Substitutions in a minibinder against a malectin domain-containing protein

The target is a malectin domain-containing protein from Actinosynnema sp. ALI-1.44, and the sequence used may be a single domain of it.

Target sequence: MVVPKTRVGFDSGGTGGVDALGDTWSPDQAYSTGGAGWLGQSSKPVSTTESISGTGEQAHYQTQREGAYEYRFDGLGKGTYQVELNYAELGWTDPNARLFDVIIEGKLVTPALDVAGEVGGFAALATSQFVQVDDGQLNIRFVSRAGAPIVNGVRVTERPDK

Starting binder, 76 residues: DNLLFESEEERREYLKNRLEFYQGIYRFIHKEFKKVKRKMRRSGSVSKEDEEILEILEAMKALVGAIIDVINELLR

Structure prediction before any mutation:
Amino acid sequence: MVVPKTRVGFDSGGTGGVDALGDTWSPDQAYSTGGAGWLGQSSKPVSTTESISGTGEQAHYQTQREGAYEYRFDGLGKGTYQVELNYAELGWTDPNARLFDVIIEGKLVTPALDVAGEVGGFAALATSQFVQVDDGQLNIRFVSRAGAPIVNGVRVTERPDK
Amino acid sequence: DNLLFESEEERREYLKNRLEFYQGIYRFIHKEFKKVKRKMRRSGSVSKEDEEILEILEAMKALVGAIIDVINELLR
Repeated sequence: MVVPKTRVGFDSGGTGGVDALGDTWSPDQAYSTGGAGWLGQSSKPVSTTESISGTGEQAHYQTQREGAYEYRFDGLGKGTYQVELNYAELGWTDPNARLFDVIIEGKLVTPALDVAGEVGGFAALATSQFVQVDDGQLNIRFVSRAGAPIVNGVRVTERPDK
Repeated sequence: DNLLFESEEERREYLKNRLEFYQGIYRFIHKEFKKVKRKMRRSGSVSKEDEEILEILEAMKALVGAIIDVINELLR
């Protein structure tokens, strides 16, 4: 089955917008069957007006989804996908206060992520991974180790060149 | 609900308290792990003793992490 190329980005905790490269980020949304979005009954949006160092995308990094255990994407053609995860620690917490594992398609890609420990509070941390999707669904899991997980942006891009 | 001797509210509170307990332990072990990693980077060398300590700390993190995993599943 041939499917269109996929590029879906969520402005986690936020209402979306267009970034400096002209790419659209969709408003955050809960997952429903056949679609894409977050899962986690205790999750909530969090926002700040504080400046975020290390980025020109202030509005994007100033909102986040806190407490979701997964972002899930249905309806993906088989192939290689790039998963971009954007973070900023918006809580005033000590390093090690918030720790979570990031698991993409069942593979532990980042153990015990400590955003504040990596880049400090109110600072952008962007990550990118390539994954294979075979069953039409991409699962990005956030497993709490201490505190609640956070994410500010989640983008999935079909990469047949990889 | 088929829980004869506890309410859902009591069950969730109990599990959240246990989660906080094990998350505290995980945080402590992880903090010790990072101290050893920082020491190795500052010294510019990898000692046998430090490698052995890291293995022990990784095993402890895996054990406590498994407990946290079970509690997280029960709270979903």

The site comprises the target's strand residues Y69, L99 and V143 to A146, and its loop residues W92, N96, A97, A112, D114 and G147. All structures and binding effects described here are computed, and none is an experimental measurement. Each round alters the running best and is compared with it. At first this is the starting design, which has no reliable placement on the target.

Round 1. Y26E/R76Q replaces an aromatic residue in the binder's first helix with an acid and neutralizes its C-terminal side chain. Neither original residue has a known target partner. The pair is predicted to weaken binding and is dropped. The variant also lacks a dependable pose, so contacts cannot explain the decline.

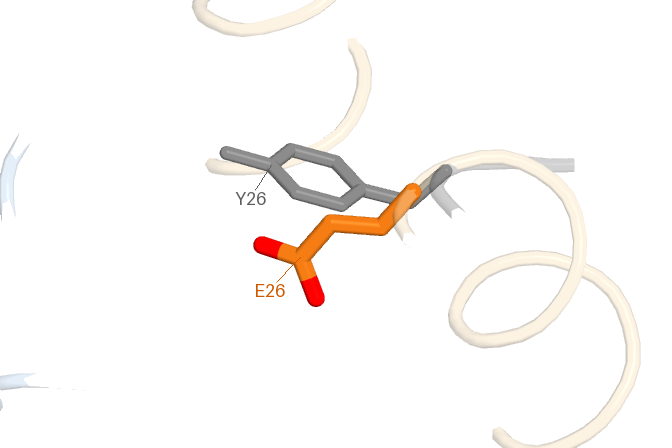
Y26E, with the old binder laid onto the new pose and no target residue near enough to draw; close-ups show old side chains in gray, new ones in orange and target residues in blue. Dashes in these pictures mark polar contacts in a single prediction; the description keeps to bonds found in a majority of the models.

Round 2. Q23N/R27L shortens an amide and exchanges a positive charge for a hydrophobic group, at two first-helix positions with no assignable contacts. Predicted binding is weaker. The placement remains uncertain, and the two effects cannot be separated.

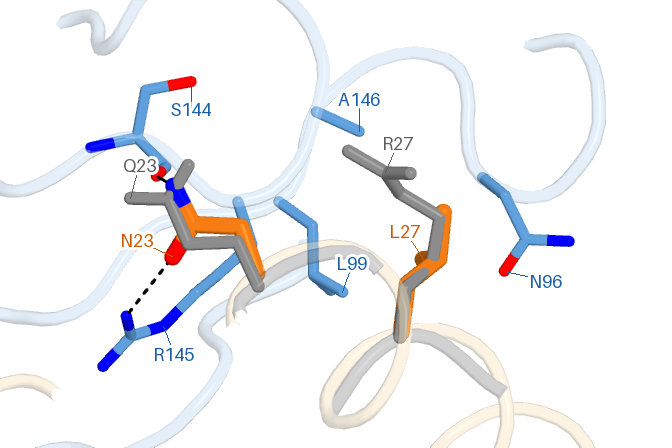
Q23N/R27L near target N96, L99, S144, R145 and A146, with the old binder laid onto the new pose.

Round 3. Q23D puts a short acid in place of the binder's glutamine, whose partners are undefined. The variant is predicted to bind worse. It does not settle on the target either, which leaves no structural explanation.

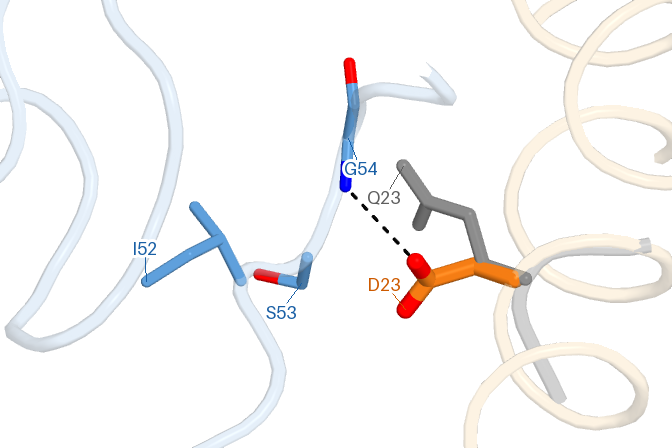
Q23D near target I52, S53 and G54, with the old binder laid onto the new pose.

Round 4. Q23W/R76L adds hydrophobic side chains to the first helix and the C-terminus, again where no contacts are established. The combination is predicted to be harmful. The extra nonpolar surface yields no credible pose, and the starting design remains the running best.

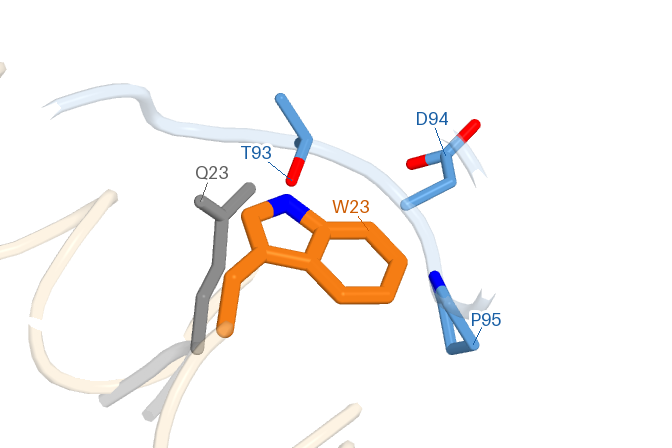
Q23W near target T93, D94 and P95, with the old binder laid onto the new pose.

Round 5. F33Y/K61M adds a hydroxyl to a ring in the binder's first helix and replaces a lysine in the second with uncharged methionine. Neither old residue has a known target contact. The pair is predicted to strengthen binding greatly and becomes the running best. The binder now adopts a defined pose, with both helices meeting the target, yet neither Y33 nor M61 touches the target consistently. The benefit may be indirect, perhaps through how the helices sit together, and cannot be credited to either substitution alone.

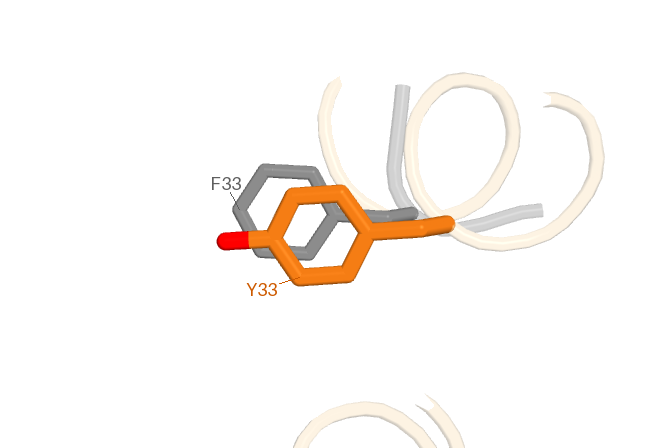
F33Y, with no target residue close enough to be drawn.

Round 6. R27V/D69Q removes a charge from each helix. Binder R27 hydrogen-bonds with target N96 and the backbone of A97 and rests against A97 and A146, while binder D69 forms a salt bridge with target R145. Predicted binding is far weaker, and the defined pose is lost. Valine lacks arginine's reach and side-chain donors, and glutamine cannot form a salt bridge, so either change could be responsible.

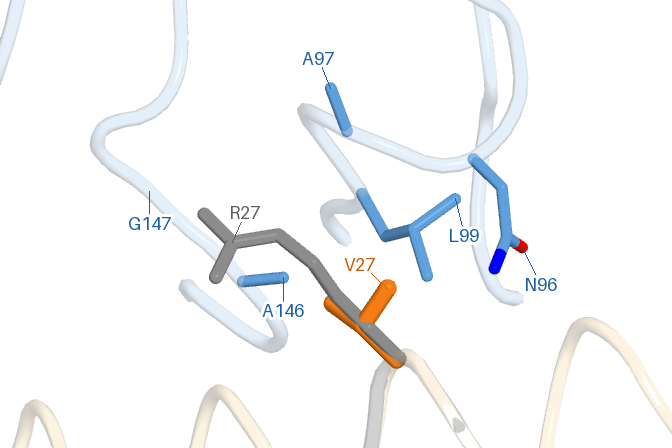
R27V among target N96, A97, L99, A146 and G147, with the variant laid onto the earlier pose.

Round 7. R27S changes only the binder arginine that lies against target N96, A97 and A146. It is predicted to destabilize the complex severely. No reliable pose survives, even with the binder's D69 retained. Serine is polar but probably too short to reach the target backbone or cover the two alanines.

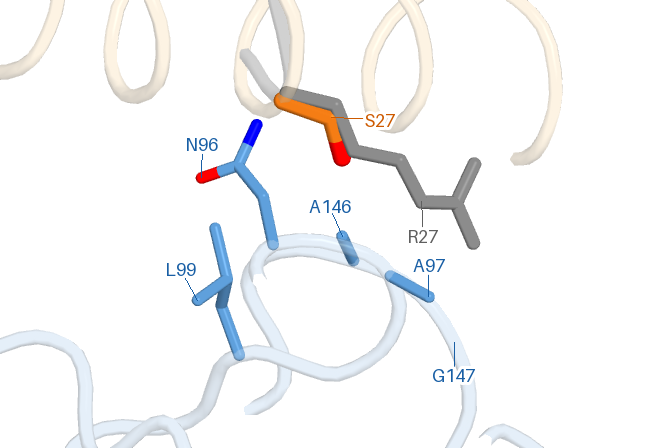
R27S among target N96, A97, L99, A146 and G147, with the variant laid onto the earlier pose.

Round 8. N72Q lengthens a second-helix amide that only grazes target S144. The variant is predicted to bind worse and is not kept. Q72 makes the same marginal contact, and a close approach between binder R76 and target R141 disappears. Separating like charges would ordinarily help, so the contacts do not account for this result.

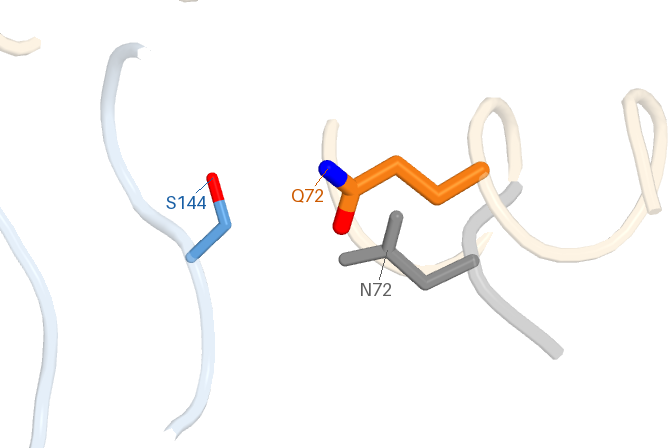
N72Q beside target S144.

Round 9. Y26E/H30S alters two binder residues a helical turn apart. Y26 lies against target L99 and R145, and H30 touches L99 and hydrogen-bonds to N96. The pair is predicted to be very harmful, and the binder's placement becomes uncertain. Removing both rings probably uncovers L99 and leaves a charge beside its hydrophobic side chain, although each substitution's share is unknown.

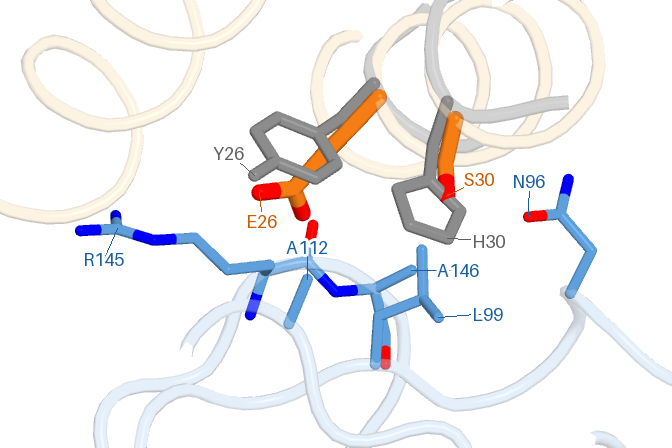
Y26E/H30S near target N96, L99, A112, R145 and A146, with the variant laid onto the earlier pose.

Round 10. Q23F puts an aromatic ring in place of a binder glutamine that hydrogen-bonds to target S144 and the backbone of G147 and contacts R145 and A146. It is predicted to weaken binding sharply. The variant has no dependable pose. Phenylalanine can make neither hydrogen bond and may be too bulky for this spot.

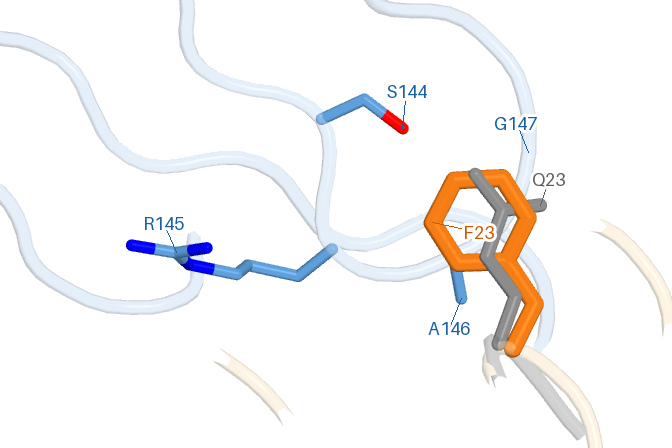
Q23F beside target S144 to G147, with the variant laid onto the earlier pose.

Round 11. R27M offers a long, uncharged side chain where the binder's arginine meets target N96, A97 and A146. Predicted binding is much weaker, with no settled pose. Methionine keeps much of arginine's length, which suggests that nonpolar contact is insufficient and that the charged, hydrogen-bonding guanidinium group matters.

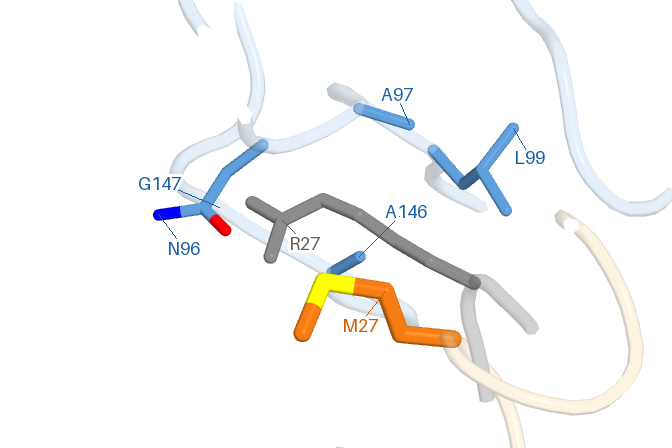
R27M among target N96, A97, L99, A146 and G147.

Round 12. Q23Y/G65W adds a large ring to each helix. Binder Q23 lies along target S144 to G147, and the backbone of binder G65 hydrogen-bonds to target R145. The variant is predicted to bind far worse and can no longer be placed reliably. Tryptophan may crowd a close approach that glycine permits, but round 10 suggests that a ring at position 23 could explain the loss by itself.

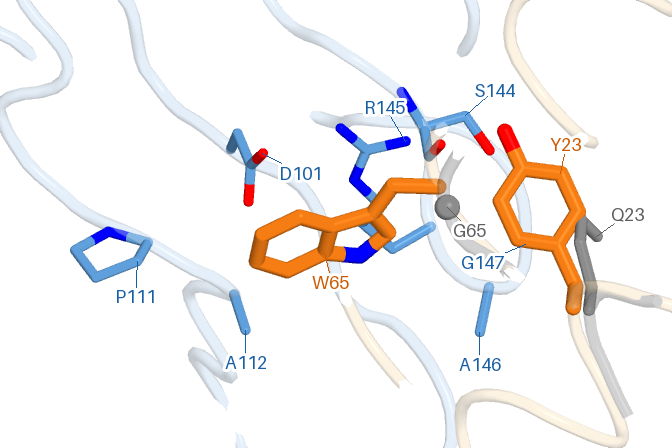
Q23Y/G65W near target D101, P111, A112 and S144 to G147, with the variant laid onto the earlier pose.

Round 13. D69E adds one methylene to the binder acid that pairs with target R145. The substitution is predicted to destabilize the complex greatly. The pose is lost although the charge is conserved, so the salt bridge probably depends on exactly where the shorter aspartate holds its carboxylate.

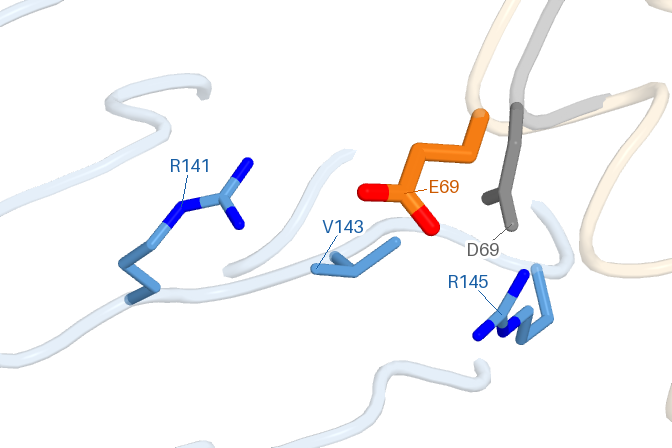
D69E near target R141, V143 and R145.

Round 14. Y26F removes the hydroxyl from the binder ring that lies against target L99 and R145. Predicted binding is stronger, and the variant becomes the running best. F26 keeps both contacts. The hydroxyl had no evident hydrogen-bond partner on the target, so a nonpolar ring may be easier to bury against the leucine and the aliphatic stem of the arginine.

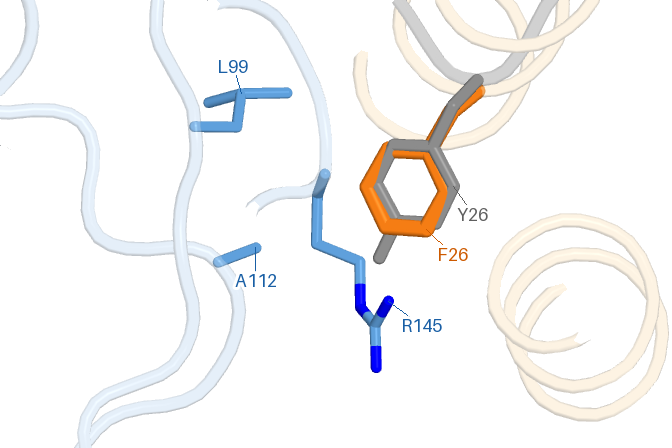
Y26F near target L99, A112 and R145.

Round 15. F26L replaces that binder ring, still against target L99 and R145, with a branched aliphatic group. It is predicted to be very harmful, and no trustworthy pose remains. Hydrophobicity alone seems insufficient, as leucine lacks the broad, flat face that tyrosine and phenylalanine share.

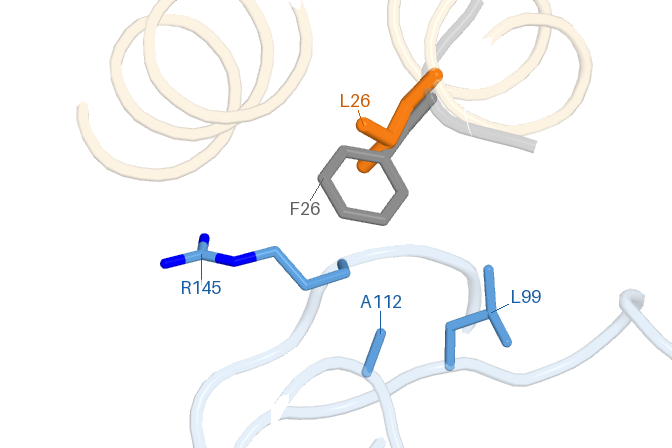
F26L near target L99, A112 and R145, with the variant laid onto the earlier pose.

Round 16. R27T/D69E shortens the binder residue that engages target N96, A97 and A146 and lengthens the one that bridges to target R145. The pair is predicted to weaken binding greatly. The pose is again undefined. D69E alone had this effect in round 13, so the threonine's contribution cannot be isolated.

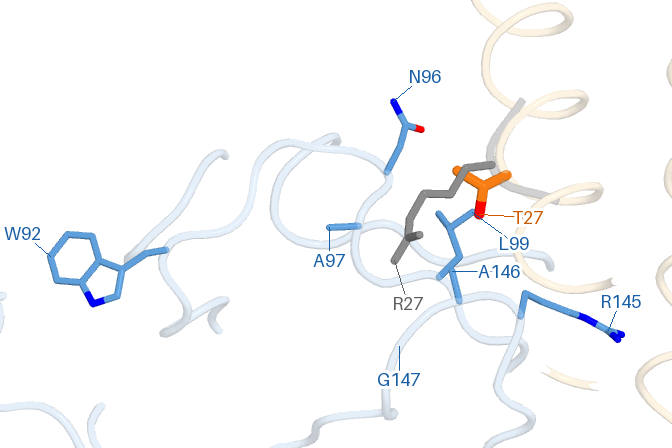
R27T near target W92, N96, A97, L99 and R145 to G147.

Round 17. Q23E turns the binder's amide into an acid of nearly the same shape. In the running best, Q23 touches target A146 and hydrogen-bonds to the backbone of G147. The substitution is predicted to stabilize the complex and is carried forward. E23 preserves both contacts. A carboxylate may accept the backbone hydrogen bond more strongly and may suit the nearby charge of target R145, though no salt bridge appears. The acid tried in round 3 was shorter and sat in a binder without a defined pose.

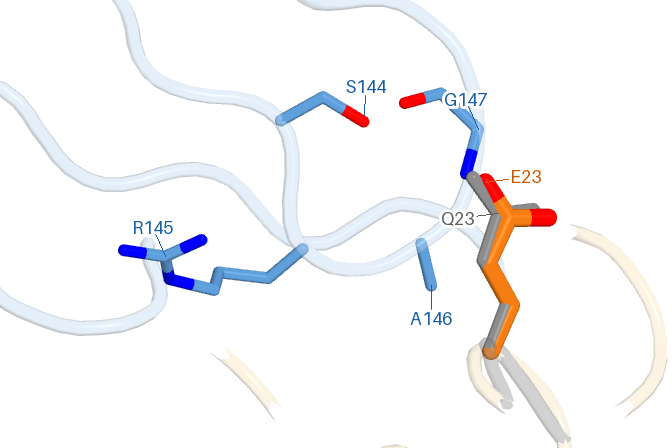
Q23E beside target S144, R145, A146 and G147.

Round 18. R27Q/K34M removes two positive charges from the first helix. Binder R27 hydrogen-bonds to the backbones of target N96 and A97 and also touches A146, whereas K34 has no persistent target contact. The variant is predicted to bind much worse and loses its defined placement. The arginine is the likelier cause, since glutamine is shorter and has fewer donors, but K34M is not tested alone.

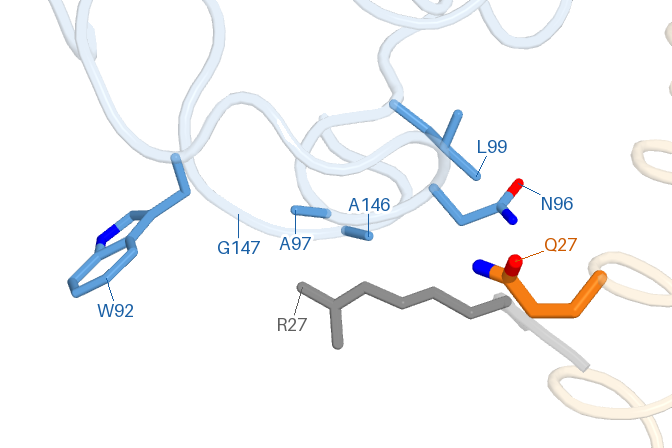
R27Q near target W92, N96, A97, L99, A146 and G147.

Round 19. D69W substitutes a large aromatic group for the binder aspartate paired with target R145. Predicted binding is far weaker, with no reliable pose. Tryptophan can stack against arginine, but here it removes the complementary charge and probably overfills a position that also disfavors glutamate.

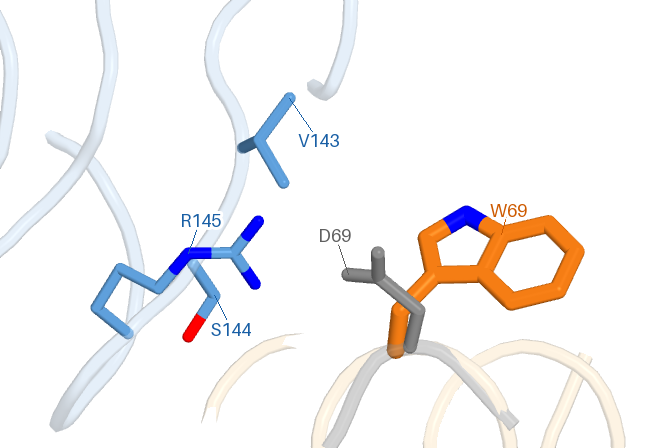
D69W near target V143, S144 and R145, with the variant laid onto the earlier pose.

The best design overall is that of round 17, which carries Q23E/Y26F/F33Y/K61M. It is predicted to bind far better than the starting design, and its interface is modelled with confidence.

Final binder: DNLLFESEEERREYLKNRLEFYEGIFRFIHKEYKKVKRKMRRSGSVSKEDEEILEILEAMMALVGAIIDVINELLR

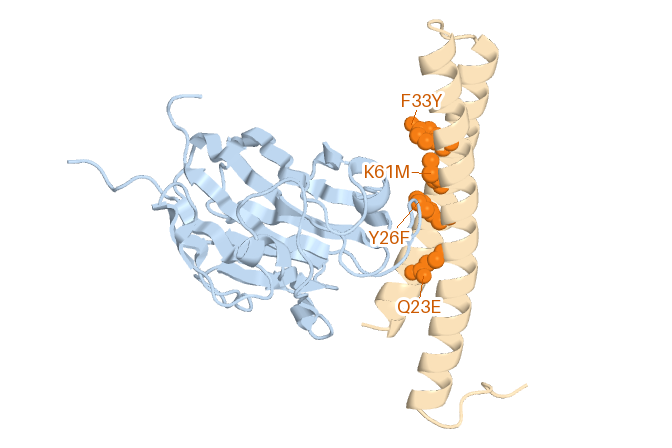
The final complex, with the target in pale blue, the binder in pale orange and side chains that differ from the start as orange spheres.

The predictions favor a binder that engages target R145 from both helices. On the second helix, D69 supplies the salt bridge, G65 a backbone hydrogen bond and I68 nonpolar contact. On the first, position 26 favors an aromatic ring, preferably phenylalanine, against target L99, A112 and R145. Position 23 favors glutamate beside target A146 and the G147 backbone, and position 27 favors arginine for the N96 and A97 backbones. Binder H30 links target N96 and L99, and binder R76 rests against target Y69. The individual importance of binder H30, G65, I68 and R76 is untested. Y33 and M61 are best kept together, since the defined pose arrives with them despite their lack of steady target contact.

The predictions argue against rings at binder position 23, leucine at 26, shorter or uncharged side chains at 27, glutamine at 72, and replacing the aspartate at 69, even with glutamate. At the interface, they favor small refinements that preserve side-chain shape and existing contacts over added bulk.